# A nanobody interface on a DUF3768 protein

The binder, a nanobody, covers a surface of strands, helices and loops on a DUF3768 domain-containing protein from Rhodobacterales. The structures and binding effects described here come from computation, and none has been measured.

Target, possibly one domain of the protein: MTKPLDETNQAQTDGQQGRDASLGATDPKGGTGQKEEAAQPLSAASIKKTIAGQNDRFRALDPAIPGRVLVTSGVQQLFEDKNSGGLGALMEAIKSFDAFNTDNDPHGEHDFGSLTFEGERLFWKIDLYDLNFQYGSEEPTNLDTTRRVLTIMLPQEY

Starting nanobody: QVQLVESGGGLVQPGGSLRLSCAASGFFIFFADMYWVRQAPGKGPEWLSHMYQGSGYTKYTDSVKGRFTISRDNAKNTLYLQMNSLKPDDTAVYYCVADVFLGVPKLYWGQGTQVTVSS

Predicted starting complex, target first:
Amino acid sequence: MTKPLDETNQAQTDGQQGRDASLGATDPKGGTGQKEEAAQPLSAASIKKTIAGQNDRFRALDPAIPGRVLVTSGVQQLFEDKNSGGLGALMEAIKSFDAFNTDNDPHGEHDFGSLTFEGERLFWKIDLYDLNFQYGSEEPTNLDTTRRVLTIMLPQEY
Amino acid sequence: QVQLVESGGGLVQPGGSLRLSCAASGFFIFFADMYWVRQAPGKGPEWLSHMYQGSGYTKYTDSVKGRFTISRDNAKNTLYLQMNSLKPDDTAVYYCVADVFLGVPKLYWGQGTQVTVSS
Repeated sequence: MTKPLDETNQAQTDGQQGRDASLGATDPKGGTGQKEEAAQPLSAASIKKTIAGQNDRFRALDPAIPGRVLVTSGVQQLFEDKNSGGLGALMEAIKSFDAFNTDNDPHGEHDFGSLTFEGERLFWKIDLYDLNFQYGSEEPTNLDTTRRVLTIMLPQEY
Repeated sequence: QVQLVESGGGLVQPGGSLRLSCAASGFFIFFADMYWVRQAPGKGPEWLSHMYQGSGYTKYTDSVKGRFTISRDNAKNTLYLQMNSLKPDDTAVYYCVADVFLGVPKLYWGQGTQVTVSS
């Protein structure tokens, strides 16, 4: 069954109706990774800082950063037992995570964290892929050609 | 296993209202792009509304804008379609569709619920 092409190239122009006209303008198409043309290549340190900022925005579920969330089967079962109403609070905890150090974030990209949520230890990580989610991104800072996967998992699933 | 179960369809007079429900299991709808799709007799599928993963931003096709409202209850893991000002042309089987990433790119469909609008 073919569905509309949301993530490959469309401008989704659902600009109907001003009732809630606030959103939808930039999702997910064409994400415009760079507004200003740099005169020279970015340094490796600048690239890592840009990646970290983009990762921080993605785990805040900023729709300008394209990607997907993968919840492992262990986490799914855990939240089915408790109730799915806690997912908003979980995502706030992941968004607020800032305990990066040289042991858990040696490259400064803010792409992994461990937290305790409602008595359960969870890991999260962000991986950067090409548009087909098949290979690693060739240009990690380029939002037009990079797609993120935020995986939320139990420690034994890491 | 992923399961989507629609309910709330039925027979209604023109101008009436119905609320469809789609109970999801095996994944959290908060992390899925969720859709309502309908198929009328002799026609191809029409994608009516989209609720985006996470943010819950919504989009609608022109034929239902202003009359239909997609919503979700994340605690109940249930998607809804409130349908108002129904017309005979809205007669169709209505499907809940999930695009959720469980390691593979795949769409999951419910079995559908019949909506019939007739005087």

Numbering is sequential along each chain and follows no antibody scheme. Every replacement is in the binder, and each mutant is built on and compared with the best design so far.

## CDR3 and the target's strands

Replacing leucine 102 with methionine and glycine 103 with threonine seems, in the model, to diminish affinity sharply. Both original residues only graze the target's Leu70, yet the mutant has no reliable placement. These light contacts do not explain the loss, though the loop may need glycine's flexibility.

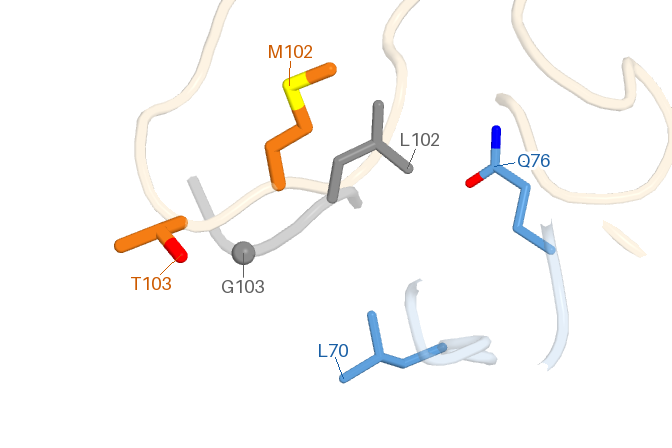
Leucine 102 to methionine and glycine 103 to threonine near the target's Leu70 and Gln76, with old side chains gray, new ones orange and target residues blue. Only one of the repeated predictions is pictured each time, with dashes for its possible hydrogen bonds; the description keeps to bonds found in a majority of the models.

For phenylalanine 101 to tryptophan, the predicted verdict is strongly detrimental. The phenyl ring rests against the target's Arg68 and Val149, whereas the mutant's binding mode is uncertain. Tryptophan's double ring may be too bulky here.

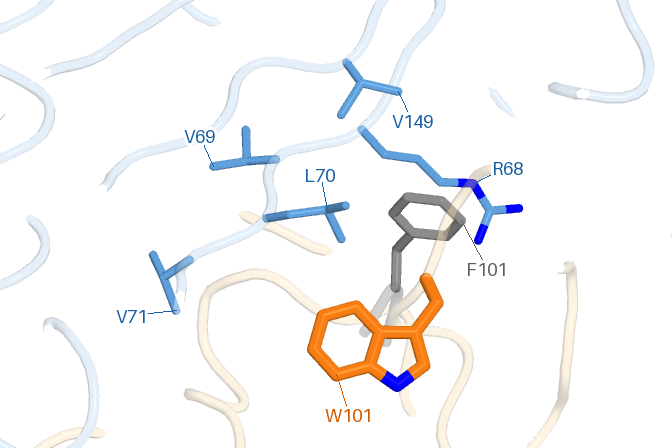
Phenylalanine 101 to tryptophan, with the target's Arg68, Leu70 and Val149.

With lysine 59 to asparagine and phenylalanine 101 to tyrosine, predicted affinity is improved, and both are carried forward. Tyr101 keeps the target's Arg68 and Val149 and adds Leu70 and Phe133. In CDR2, Lys59 only brushed the target, while Asn59 lies against its Asp6. The binder shifts, gaining a salt bridge from its Asp33 to the target's Arg68 and a contact from its Asp99 to the target's Lys3, while its Phe28 leaves the target's Ser84. Neither replacement can be credited alone.

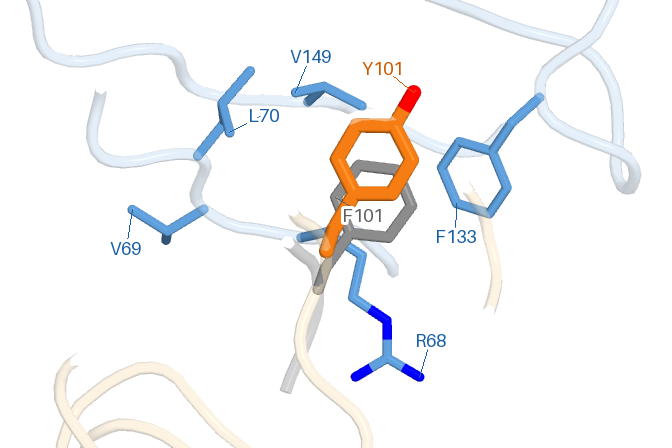
Phenylalanine 101 to tyrosine, with the target's Arg68, Leu70, Phe133 and Val149.

## CDR1 and the helical patch

Phenylalanine 28 to leucine seems to diminish predicted affinity greatly. The ring spans the target's Val71, Gln76, Phe79 and Leu87, and without it the model cannot place the binder with confidence. Leucine is also hydrophobic, but probably lacks the reach and flat face to cover this patch.

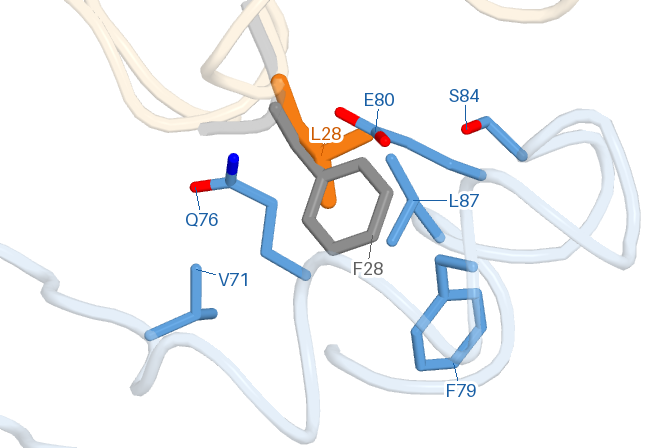
Phenylalanine 28 to leucine, with the target's Val71, Gln76, Phe79 and Leu87.

The computed verdict on phenylalanine 31 to leucine is heavily detrimental. The binder's Phe31 sits between the target's strand residues Val69 and Val71 and helix residues Leu87 and Met91. The mutant yields no dependable complex, perhaps because a smaller side chain underfills this nonpolar hollow.

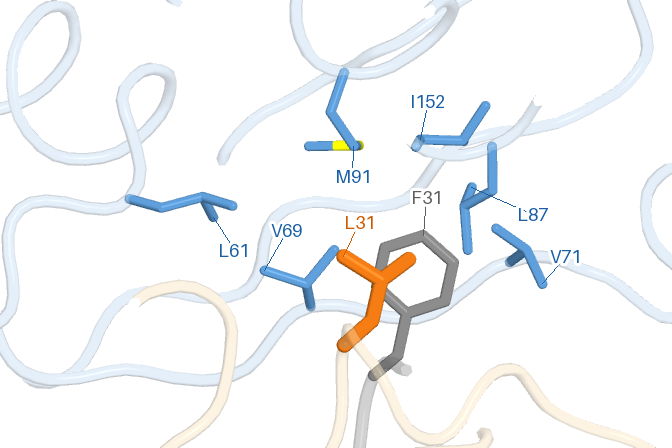
Phenylalanine 31 to leucine, with the target's Val69, Val71, Leu87 and Met91.

## Polar contacts of CDR2 and CDR3

With tyrosine 52 to glutamate, predicted affinity is severely compromised. The tyrosine forms a hydrogen bond to the backbone of the target's Asp6, while the mutant's position is unresolved. A negative charge may be unwelcome beside the target's acidic Asp6 and Glu7.

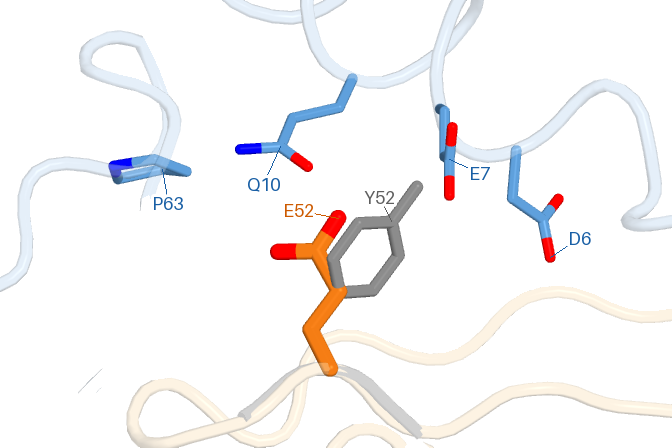
Tyrosine 52 to glutamate, laid onto the earlier pose, with the target's Asp6, Glu7 and Gln10.

Aspartate 99 to asparagine appears to weaken modelled binding drastically. This CDR3 aspartate forms salt bridges with the target's Lys3 and Arg68, and the mutant has no trustworthy placement. Asparagine is nearly the same shape but neutral, which points to the charge as the important feature.

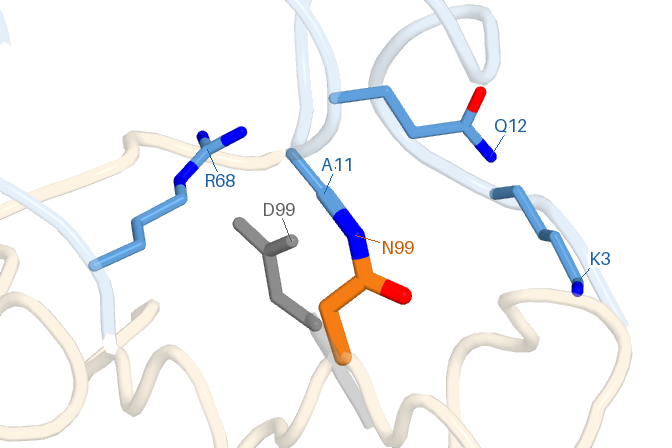
Aspartate 99 to asparagine, with the target's Lys3 and Arg68.

## Around Arg68 and the target's N-terminal stretch

For alanine 32 to serine with tyrosine 101 to phenylalanine, the predicted verdict is beneficial, and both are kept. Position 32, in CDR1, makes no lasting contact in either form. Phe101 meets the same target residues as the tyrosine, so the hydroxyl looks dispensable. As the binder shifts, its Gln53 gains a hydrogen bond to the target's Arg68 and its Asp33 loses the salt bridge there. Which replacement helps is unclear.

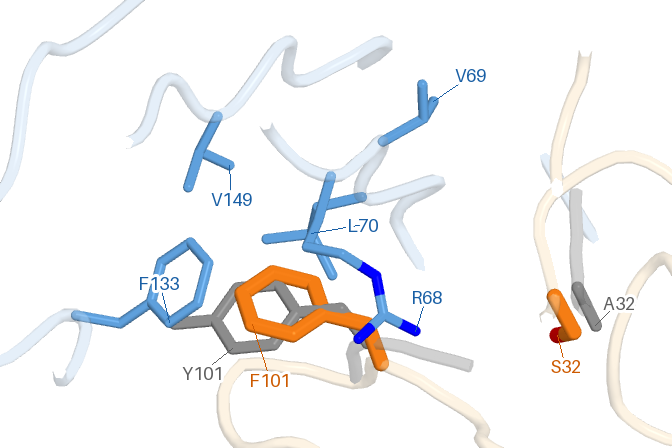
Tyrosine 101 to phenylalanine and alanine 32 to serine, with the target's Arg68, Leu70, Phe133 and Val149.

With tyrosine 57 to glycine, predicted affinity is improved, and this mutant becomes the best design so far. The CDR2 tyrosine leans on the target's Thr13 and Gln17, whereas glycine makes no steady contact and the binder repositions. The contacts do not explain the gain, though a ring against this polar stretch may have hindered a better overall fit.

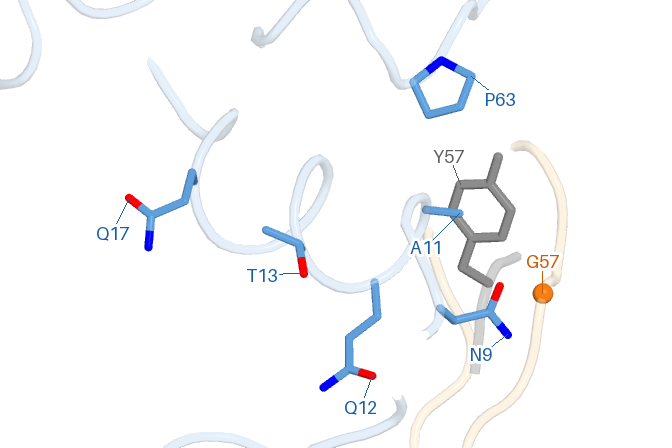
Tyrosine 57 to glycine, with the target's Thr13 and Gln17.

Asparagine 59 to lysine with proline 105 to glycine seems to cut predicted affinity steeply. By now the binder's Asn59 has no stable contact, and its Pro105 only skims the target's Arg68 and Phe133. The mutant cannot be placed reliably. Glycine may loosen CDR3, but the restored lysine could also be responsible.

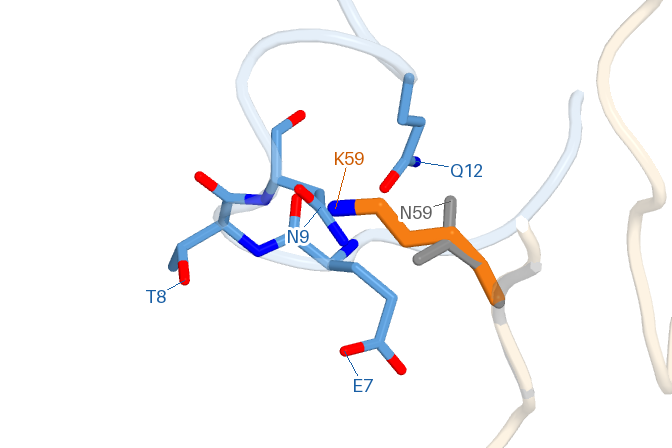
Asparagine 59 to lysine, laid onto the earlier pose, with the target's Glu7, Thr8, Asn9 and Gln12.

The modelled verdict on tyrosine 35 to phenylalanine with aspartate 99 to leucine is strongly detrimental. The binder's Tyr35 rests on the target's Pro4, and its Asp99 holds the target's Arg68 through a salt bridge and a backbone hydrogen bond. No convincing complex remains. Losing the charge fits the asparagine result, although the missing tyrosine hydroxyl may contribute.

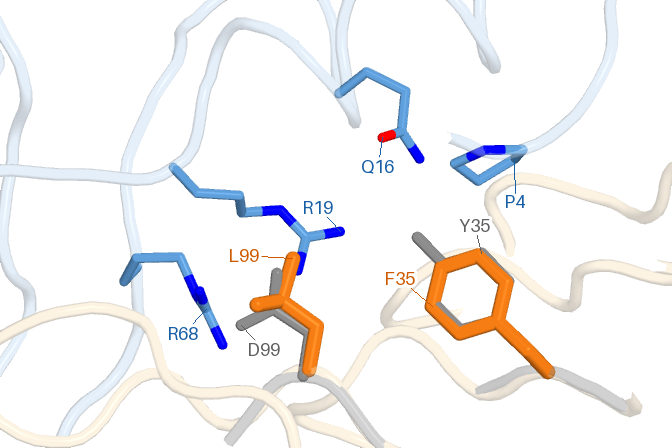
Aspartate 99 to leucine and tyrosine 35 to phenylalanine, laid onto the earlier pose, with the target's Pro4 and Arg68.

## Along CDR1 and CDR2

With glycine 26 to tyrosine and serine 32 to glycine, predicted affinity is badly compromised. The binder's Gly26 makes a backbone hydrogen bond with the target's Gln76, while its Ser32 has no steady partner. The mutant's binding mode is uncertain, and either a bulky ring or a more flexible backbone could be disturbing CDR1.

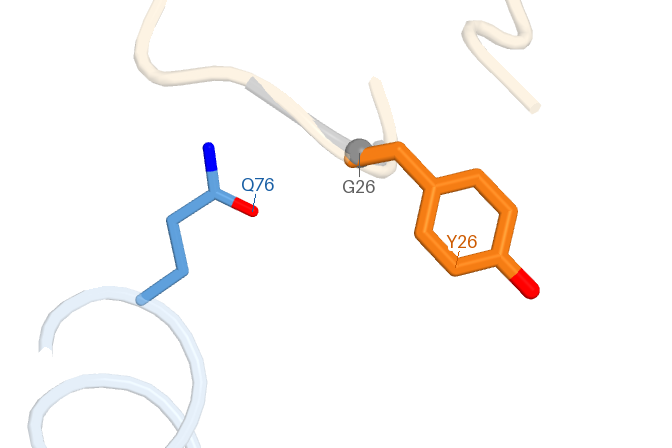
Glycine 26 to tyrosine, laid onto the earlier pose, with the target's Gln76.

Phenylalanine 30 to tyrosine with phenylalanine 31 to methionine seems to diminish computed affinity greatly. The binder's Phe30 touches the target's Leu61, and its Phe31 fills the neighboring hollow. The mutant has no dependable placement. Methionine, like leucine, may be a poor substitute for the ring at 31, but the new hydroxyl at 30 is not tested separately.

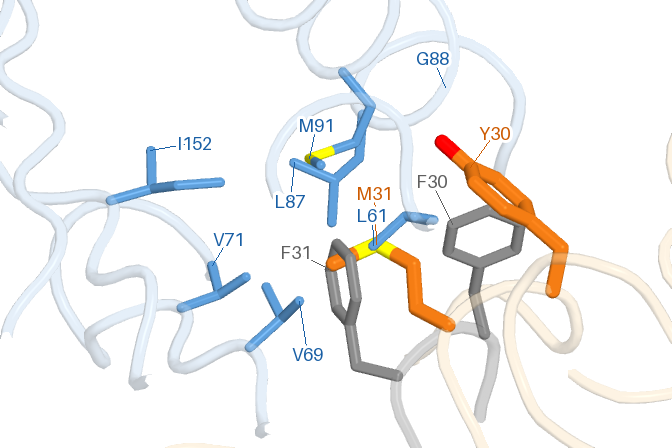
Phenylalanine 31 to methionine and phenylalanine 30 to tyrosine, with the target's Leu61, Val69, Val71, Leu87 and Met91.

For tyrosine 52 to leucine, the predicted verdict is inconsequential, and the tyrosine stays. The binder shifts, but neither residue holds a lasting contact, the earlier hydrogen bond having already gone. This fits the idea that glutamate's charge was the problem, although that mutant was built on a different design.

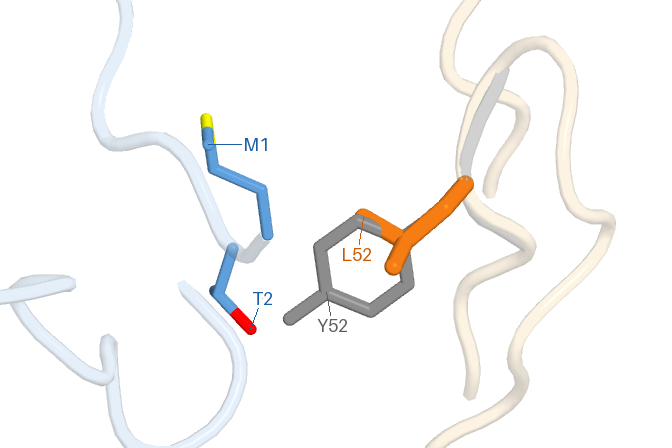
Tyrosine 52 to leucine, with the old binder laid onto the new pose, near the target's Met1 and Thr2.

## The CDR3 tip and its neighbors

With phenylalanine 101 to glutamine and leucine 102 to serine, predicted affinity is severely compromised. The binder's Phe101 nestles among the target's Arg68, Leu70, Phe133 and Val149, while its Leu102 lightly touches the target's Leu70 and Gln76. The mutant's position is unresolved. Two polar side chains probably suit this largely nonpolar surface poorly.

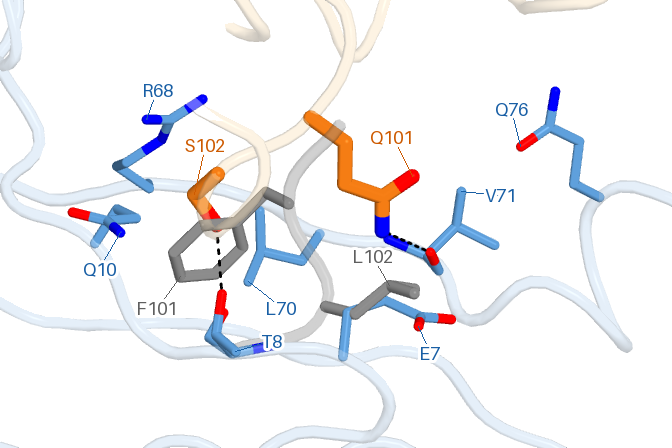
Phenylalanine 101 to glutamine and leucine 102 to serine, with the target's Arg68, Leu70 and Gln76.

Glutamine 53 to glutamate with phenylalanine 101 to leucine appears to lower modelled affinity sharply. The binder's Gln53 only grazes the target's Gly67 at this stage, and the mutant gives no reliable complex. Leucine may lack the flat face that suits the target's Arg68 and Phe133, but the added charge at 53 clouds that inference.

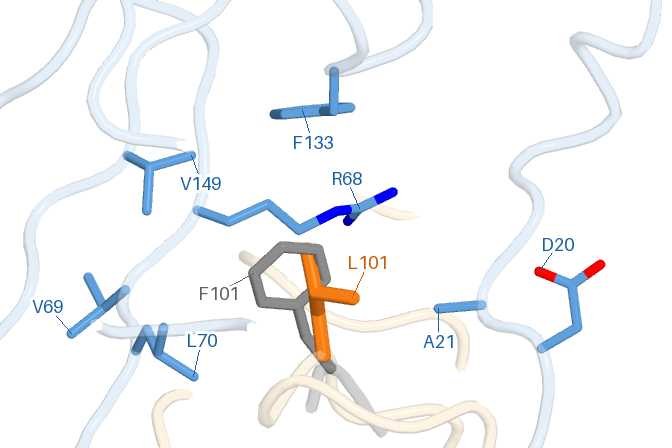
Phenylalanine 101 to leucine, with the target's Arg68, Leu70, Phe133 and Val149.

The computed verdict on valine 100 to aspartate is heavily detrimental. The valine makes only slight contact with the target's Arg68, and the mutant cannot be placed confidently despite the opposite charges. That contact explains little, though a second carboxylate beside the binder's Asp99 might distort the loop.

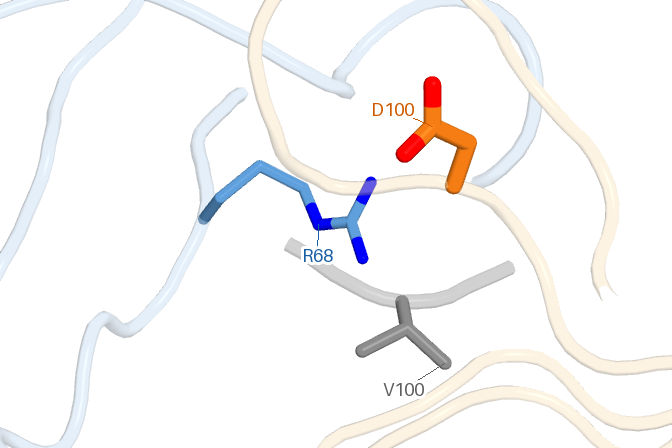
Valine 100 to aspartate, laid onto the earlier pose, with the target's Arg68.

## The edge of the helical patch

With phenylalanine 30 to leucine, predicted affinity is improved, and the replacement is kept. The ring touches the target's Leu61, whereas the leucine settles against the target's Leu87. The binder shifts, and its Gly26 loses the backbone hydrogen bond to the target's Gln76. The smaller, branched side chain may fit better against the helix.

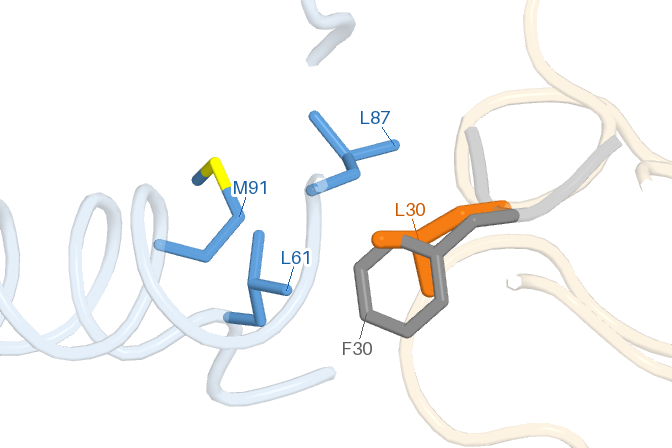
Phenylalanine 30 to leucine, with the target's Leu61, Leu87 and Met91.

## What this surface wants

The best design overall carries Leu30, Ser32, Gly57 and Asn59, with position 101 back to phenylalanine. Its interface is modelled with confidence, and it is predicted to bind far better than the starting nanobody.

Its sequence: QVQLVESGGGLVQPGGSLRLSCAASGFFILFSDMYWVRQAPGKGPEWLSHMYQGSGGTNYTDSVKGRFTISRDNAKNTLYLQMNSLKPDDTAVYYCVADVFLGVPKLYWGQGTQVTVSS

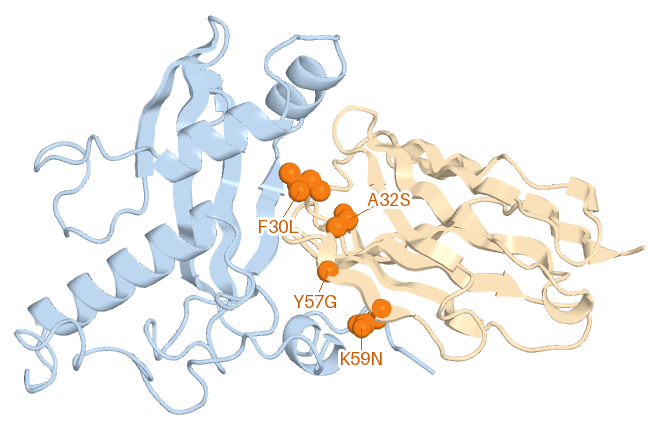
The whole final complex, with the target pale blue, the binder pale orange and the side chains that differ from the start as orange spheres.

The predictions favor phenylalanines at binder positions 28 and 31, covering the target's hydrophobic patch around Val71 and Leu87, with leucine beside them at 30. They also favor a negative charge at binder position 99 to pair with the target's Arg68, and a single aromatic ring at 101 against the target's Arg68, Leu70, Phe133 and Val149. In CDR2, glycine is preferred to tyrosine at 57, and 52 accepts tyrosine or leucine.

The models argue against leucine at binder positions 28 or 31, a neutral residue at 99, tryptophan at 101, and acidic side chains at 52 or 100. They also suggest caution with the binder's Gly26, Leu102, Gly103 and Pro105, although these were changed only in double mutants.